The target is flagellin from Gammaproteobacteria.

Target sequence: MKINSSNTTTSLNTSFSKVKEQQEESMKRLVTGLKINSAKDDAAGLQIANRLGSQSSGIQVAMRNASDAYSLASVAEGALSGINDAAMRINELSLRAANASVSAADRDAIQQEILQLQDQVGDIQSNTTFAGQSIFTQSSNSQFQVGPNANTTIGLSFSSLDEQVDALNAIDVTTVAGAQAAITSTQEINESIGSMRGNIGAFQNRIESTISNLANTYEQTEAAKSRIEDTDFAKASADNVQASILGQVNTAIQSQANVSQGMALNLLN

Starting nanobody sequence: QLQLVESGGGLVQAGGSMRLSCAASRNFGNYEVGWHRQAPGKQRELVAKIRNKFTDYADSVKGRFTISRDNTKNTVYLQMNSLKVEDTAVYYCAAEKRSSGETYWGQGTQVTVSS

All structures and binding effects described here come from computation, and none has been measured.

The first variant carries F54K in CDR2 and K97T in CDR3 (numbered sequentially along the chain, not by an antibody scheme), and predicted affinity decreases. In the starting design, the binder's Phe54 rests against the target's Asp108, Gln112 and Leu115, while Lys97 forms a salt bridge with target Asp123. The variant cannot be placed on the target with confidence. Trading an aromatic ring for a flexible, charged chain could be costly, and so could losing the salt bridge, but the effects cannot be separated. The starting design remains the running best.

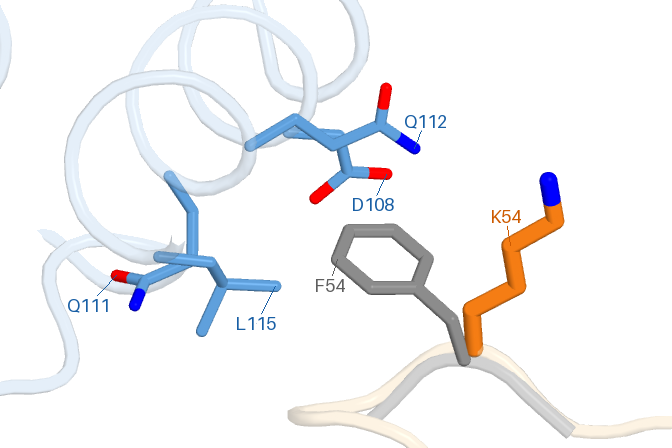
F54K beside target Asp108, Gln111, Gln112 and Leu115, with the old side chain in gray, the new one in orange and target residues in blue. Here and below, any dashes link polar atoms that lie close in one sampled model; the discussion ignores those that don't recur across predictions.

Next, G29I in CDR1 is paired with F54L, and the pair comes out behind in the prediction. Gly29 only grazes the target's Gln118 and Asn169, and the variant has no reliable binding position. Isoleucine adds bulk and restricts the backbone where glycine leaves it free. Leucine keeps position 54 hydrophobic but lacks the flat ring that lay against the target helix. Either replacement could be responsible.

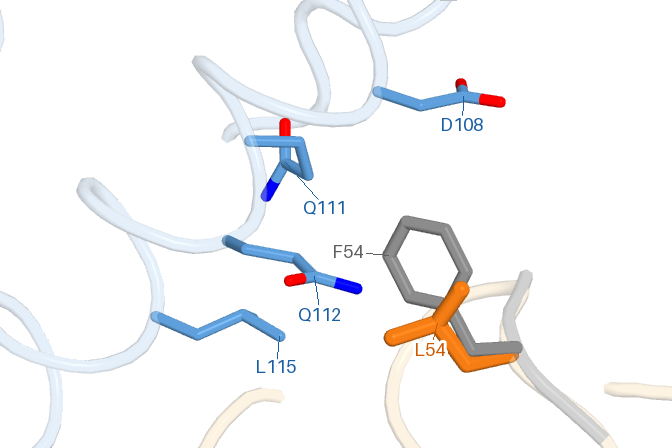
F54L with the target's Asp108, Gln111, Gln112 and Leu115.

Combining N27Y in CDR1 with F54S is computed to be unfavorable. Asn27 lies against the target's Asp166, where a tyrosine would need more room, and serine offers little of the surface that Phe54 presents to target Leu115. The new contacts are too uncertain to read. Every variant so far removes Phe54, which suggests that the ring matters, although each also carries a second replacement.

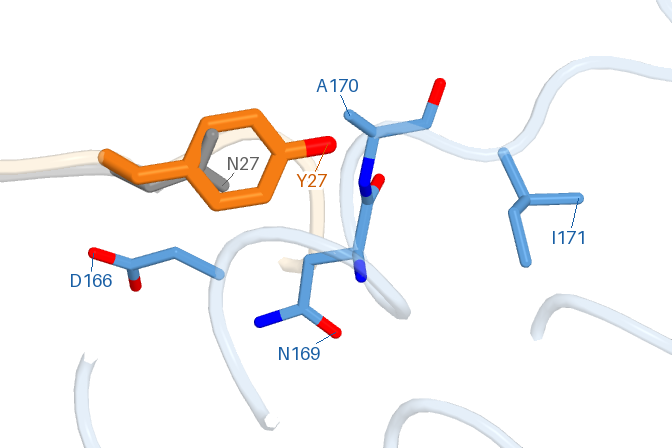
N27Y near target Asp166, Asn169, Ala170 and Ile171.

With S100T alone, in CDR3, predicted affinity is essentially unchanged. Neither serine nor threonine keeps up a contact with the target here, so the added methyl group appears to have little to gain or disturb. The starting design is still the running best.

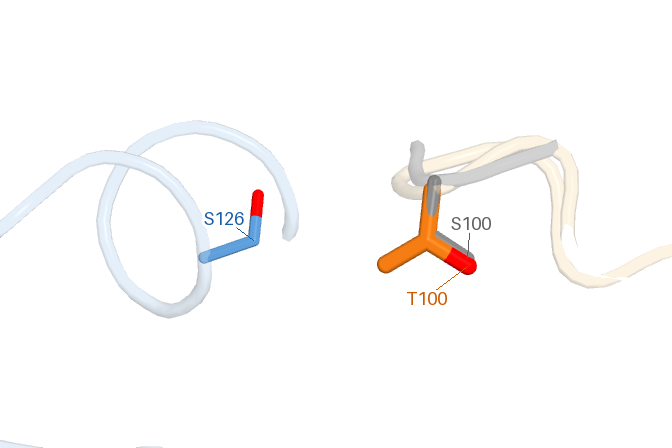
S100T shown with the target's Ser126.

The CDR2 replacement R51N lowers predicted affinity. Arg51 lies against the target's Leu115, hydrogen-bonds to that residue's backbone and forms a salt bridge with target Asp119. With asparagine, no dependable pose emerges. A short, neutral amide can still donate hydrogen bonds, but it cannot form the salt bridge and probably lacks the reach for the other contacts.

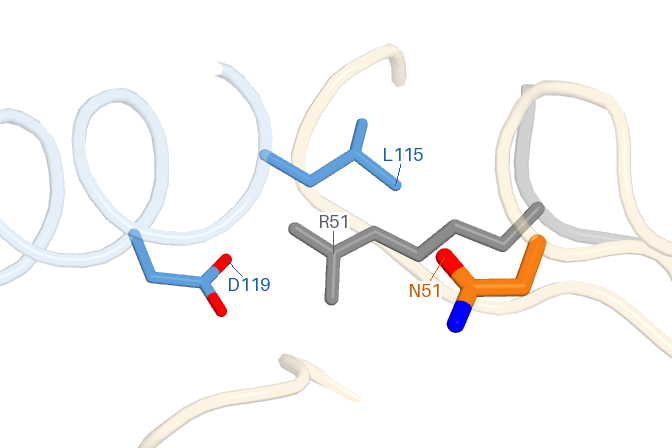
R51N alongside target Leu115 and Asp119.

When G29S is combined with S100T, predicted affinity increases. The faint contact of Gly29 with target Gln118 and Asn169 disappears, and neither Ser29 nor Thr100 touches the target consistently. Instead, the binder shifts its pose: Arg51 gains a hydrogen bond to target Gln118, Lys97 now pairs with target Asp166, and Ser99 settles against target Val165.

Since S100T alone made no appreciable difference, G29S is the likely cause, by itself or together with Thr100. Serine allows fewer backbone shapes than glycine and may steer CDR1 toward one that seats the other loops better. Both replacements are carried forward in the new running best.

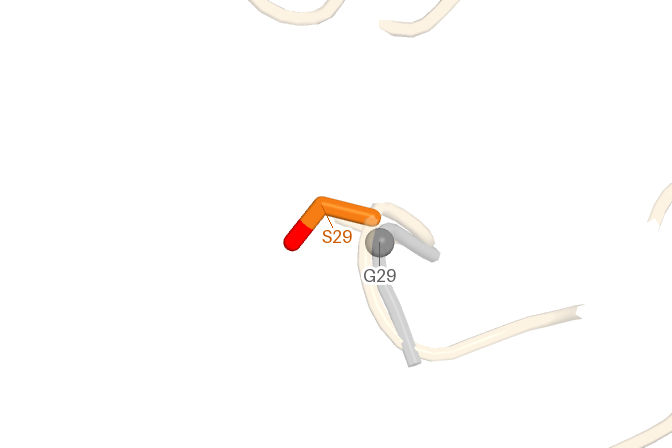
G29S in close-up, with no target residue near enough to be drawn.

On this background, R98I in CDR3 comes out far behind in the prediction. Arg98 forms a salt bridge with the target's Asp119, the same carboxylate that Arg51 engages. Isoleucine has no charge or side-chain hydrogen bond donor to offer it, and the binder's placement becomes uncertain. The size of the loss suggests that Arg51 cannot make up for a missing Arg98 at this acidic spot.

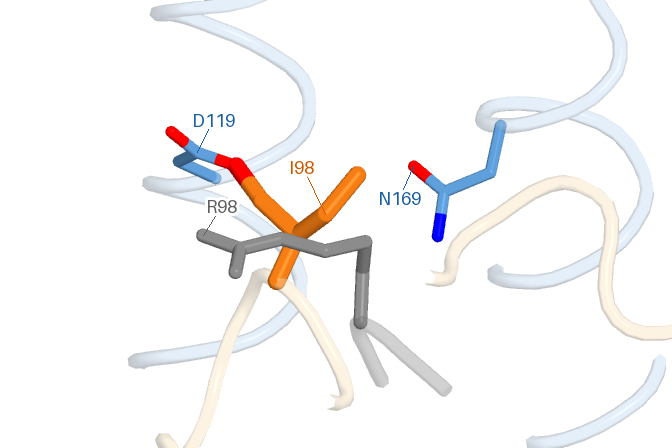
R98I with target Asp119 and Asn169.

N52K, in CDR2, is computed to be unfavorable. Asn52 sits against the target's Gln111, whereas the lysine variant has no well-defined position on the target. An extra positive charge might seem attractive on a surface rich in aspartate. However, this one falls between the binder's own Arg51 and Lys53, and the longer chain may not fit where a compact amide does. The running best keeps Asn52.

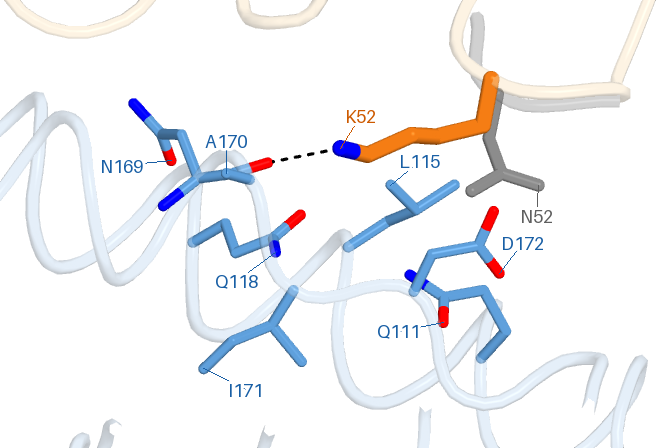
N52K among target residues including Gln111, Leu115, Gln118 and Asp172.

With R51H, predicted affinity decreases sharply. In the running best, Arg51 hydrogen-bonds to target Gln118 in addition to its contacts with Leu115 and Asp119. The histidine variant yields no trustworthy arrangement of the complex. Histidine is sometimes grouped with the basic residues, but it is shorter than arginine and mostly uncharged at neutral pH, so it probably falls short in the same ways as asparagine.

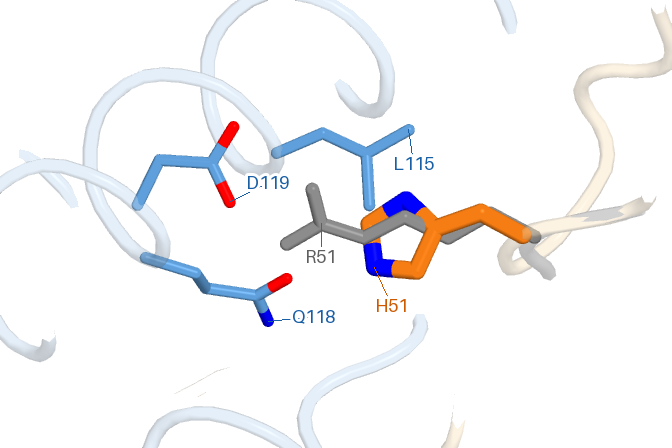
R51H next to the target's Leu115, Gln118 and Asp119.

F54L, now made on its own, is computed to be strongly unfavorable. Phe54 covers the target's Asp108, Gln111, Gln112 and Leu115, which line one face of a helix, and with leucine the binder cannot be positioned reliably. This variant isolates position 54 and indicates that hydrophobic character alone is not enough. A broad ring can lie across both Leu115 and the carbon portions of its polar neighbors, which a smaller, branched side chain probably does less well.

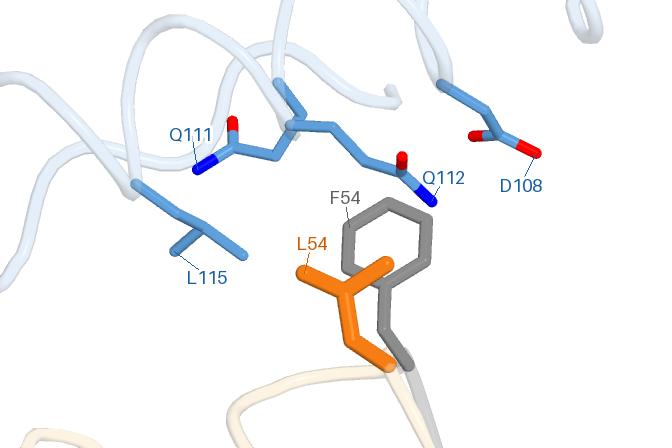
F54L beside Asp108, Gln111, Gln112 and Leu115 of the target.

The CDR3 replacement K97R comes out ahead in the prediction. Lys97 forms a salt bridge with the target's Asp166, and Arg97 keeps that bridge while also resting against target Asp162. The charge is the same, so the gain plausibly comes from arginine's greater reach and its broad guanidinium group, which let it meet aspartates about a helical turn apart. K97R joins G29S and S100T in the running best.

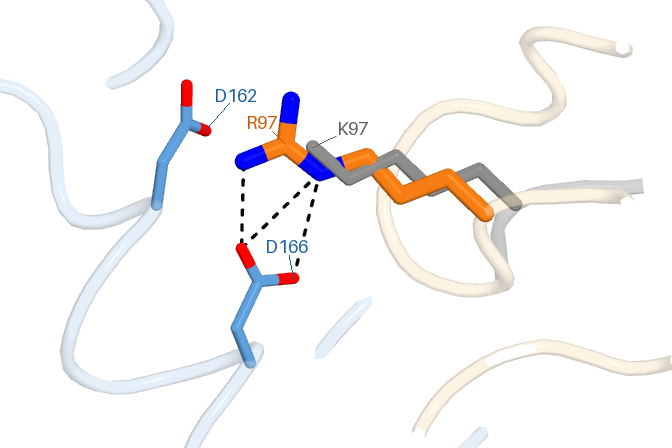
K97R with target Asp162 and Asp166.

Making R51I and N52S together causes a large decrease in predicted affinity. In the running best, Arg51 engages the target's Leu115, Gln118 and Asp119, while Asn52 touches target Gln111 and now also hydrogen-bonds to target Asp172. No clear binding mode survives the replacements. Isoleucine could in principle pack against a leucine but cannot supply arginine's polar contacts, and serine may be too short to reach Asp172. How much each contributes is unknown.

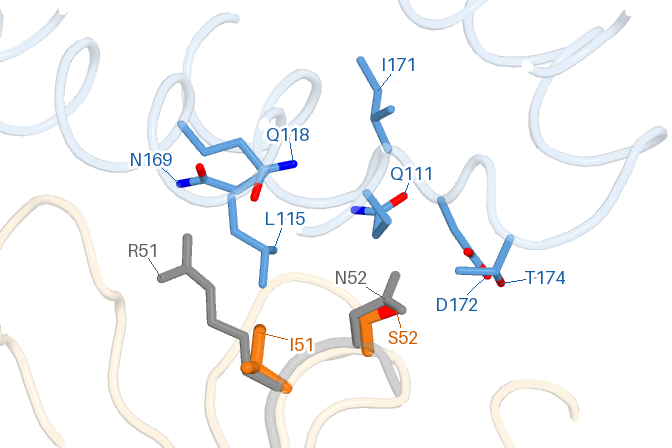
R51I and N52S amid target residues including Gln111, Leu115, Gln118 and Asp172.

The variant with R51N and N52S falls far behind the running best in the prediction. The same contacts are at stake, and the pose is again unresolved. With Ser52 present, then, neither a polar nor a hydrophobic neutral residue at position 51 preserves the predicted binding. R51N was already unfavorable alone in the starting design, so the loss of arginine is a likely contributor, while the effect of N52S by itself remains untested.

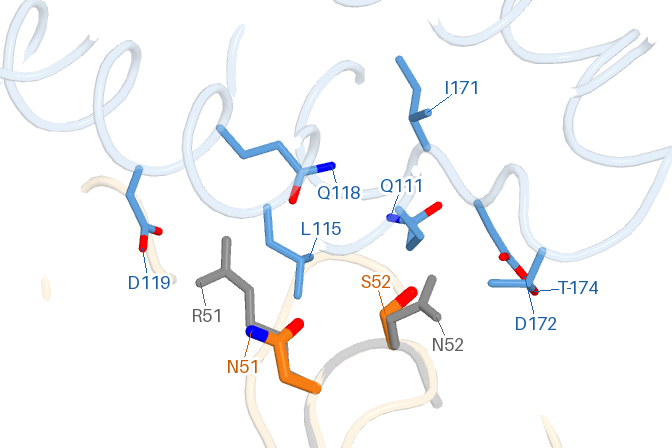
R51N and N52S with target residues including Gln111, Leu115, Gln118, Asp119 and Asp172.

For F54H, predicted affinity drops steeply. The packing of Phe54 along the target helix, from Asp108 to Leu115, gives way to a complex too uncertain to interpret. Histidine retains a flat aromatic ring, but a smaller and much more polar one. Read alongside F54L, this suggests that the position needs size, flatness and nonpolar surface together, which also fits the earlier variants containing lysine or serine there.

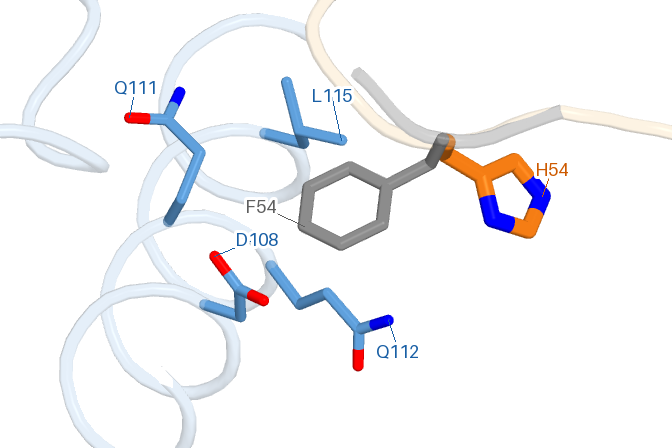
F54H near target Asp108, Gln111, Gln112 and Leu115.

Y31F, in CDR1, is computed to be favorable. Neither tyrosine nor phenylalanine makes a lasting contact with the target from this position, although elsewhere the binder's Ser99 gains packing against target Asp162. Removing the hydroxyl may subtly alter how the loops sit, but the contacts do not directly explain the result. The replacement is kept.

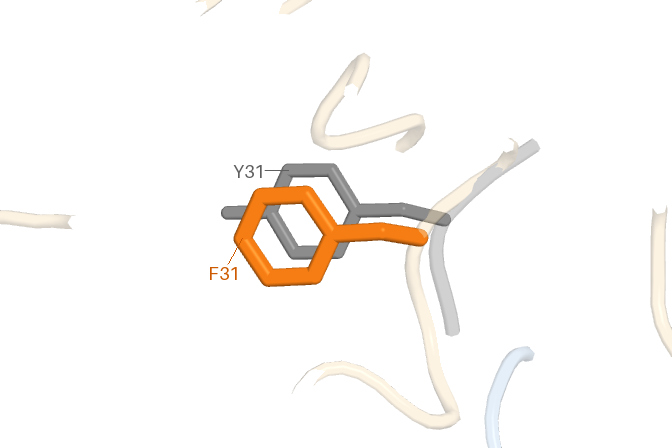
Y31F in close-up, with no target residue within drawing distance.

The best design overall carries G29S, Y31F, K97R and S100T. It comes out far ahead of the starting design in the prediction, and its interface is modelled with moderate confidence.

Final sequence: QLQLVESGGGLVQAGGSMRLSCAASRNFSNFEVGWHRQAPGKQRELVAKIRNKFTDYADSVKGRFTISRDNTKNTVYLQMNSLKVEDTAVYYCAAERRSTGETYWGQGTQVTVSS

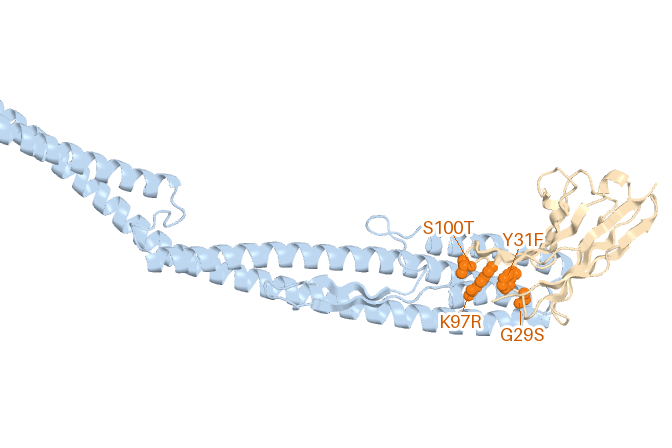
The whole final complex, with the target in pale blue, the binder in pale orange and the side chains that differ from the start as orange spheres.

On this acidic, largely helical surface of flagellin, the predictions favor long, positively charged side chains placed to meet particular aspartates. The binder's Arg51 and Arg98 both pair with target Asp119, and Arg51 also engages target Leu115 and Gln118. At position 97, arginine is preferred to lysine opposite target Asp166. Binder Lys53 pairs with target Asp108 and touches Thr174, though no variant tests it. Alongside these charges, the predictions favor a large, nonpolar aromatic ring at position 54, lying over the target's Asp108, Gln111, Gln112 and Leu115.

Small polar side chains complete the modelled interface. Binder Asn52 hydrogen-bonds to target Asp172, and binder Asn30 and Ser99, both untested, hydrogen-bond to target Asp166. Away from direct contact, the predictions favor Ser29 (tested with Thr100) and Phe31, possibly because they influence how the loops are seated. They argue against replacing Arg51 or Arg98 with shorter, uncharged residues, against exchanging Phe54 even for leucine or histidine, and against putting lysine at position 52, where more positive charge lowers predicted affinity despite the acidic target.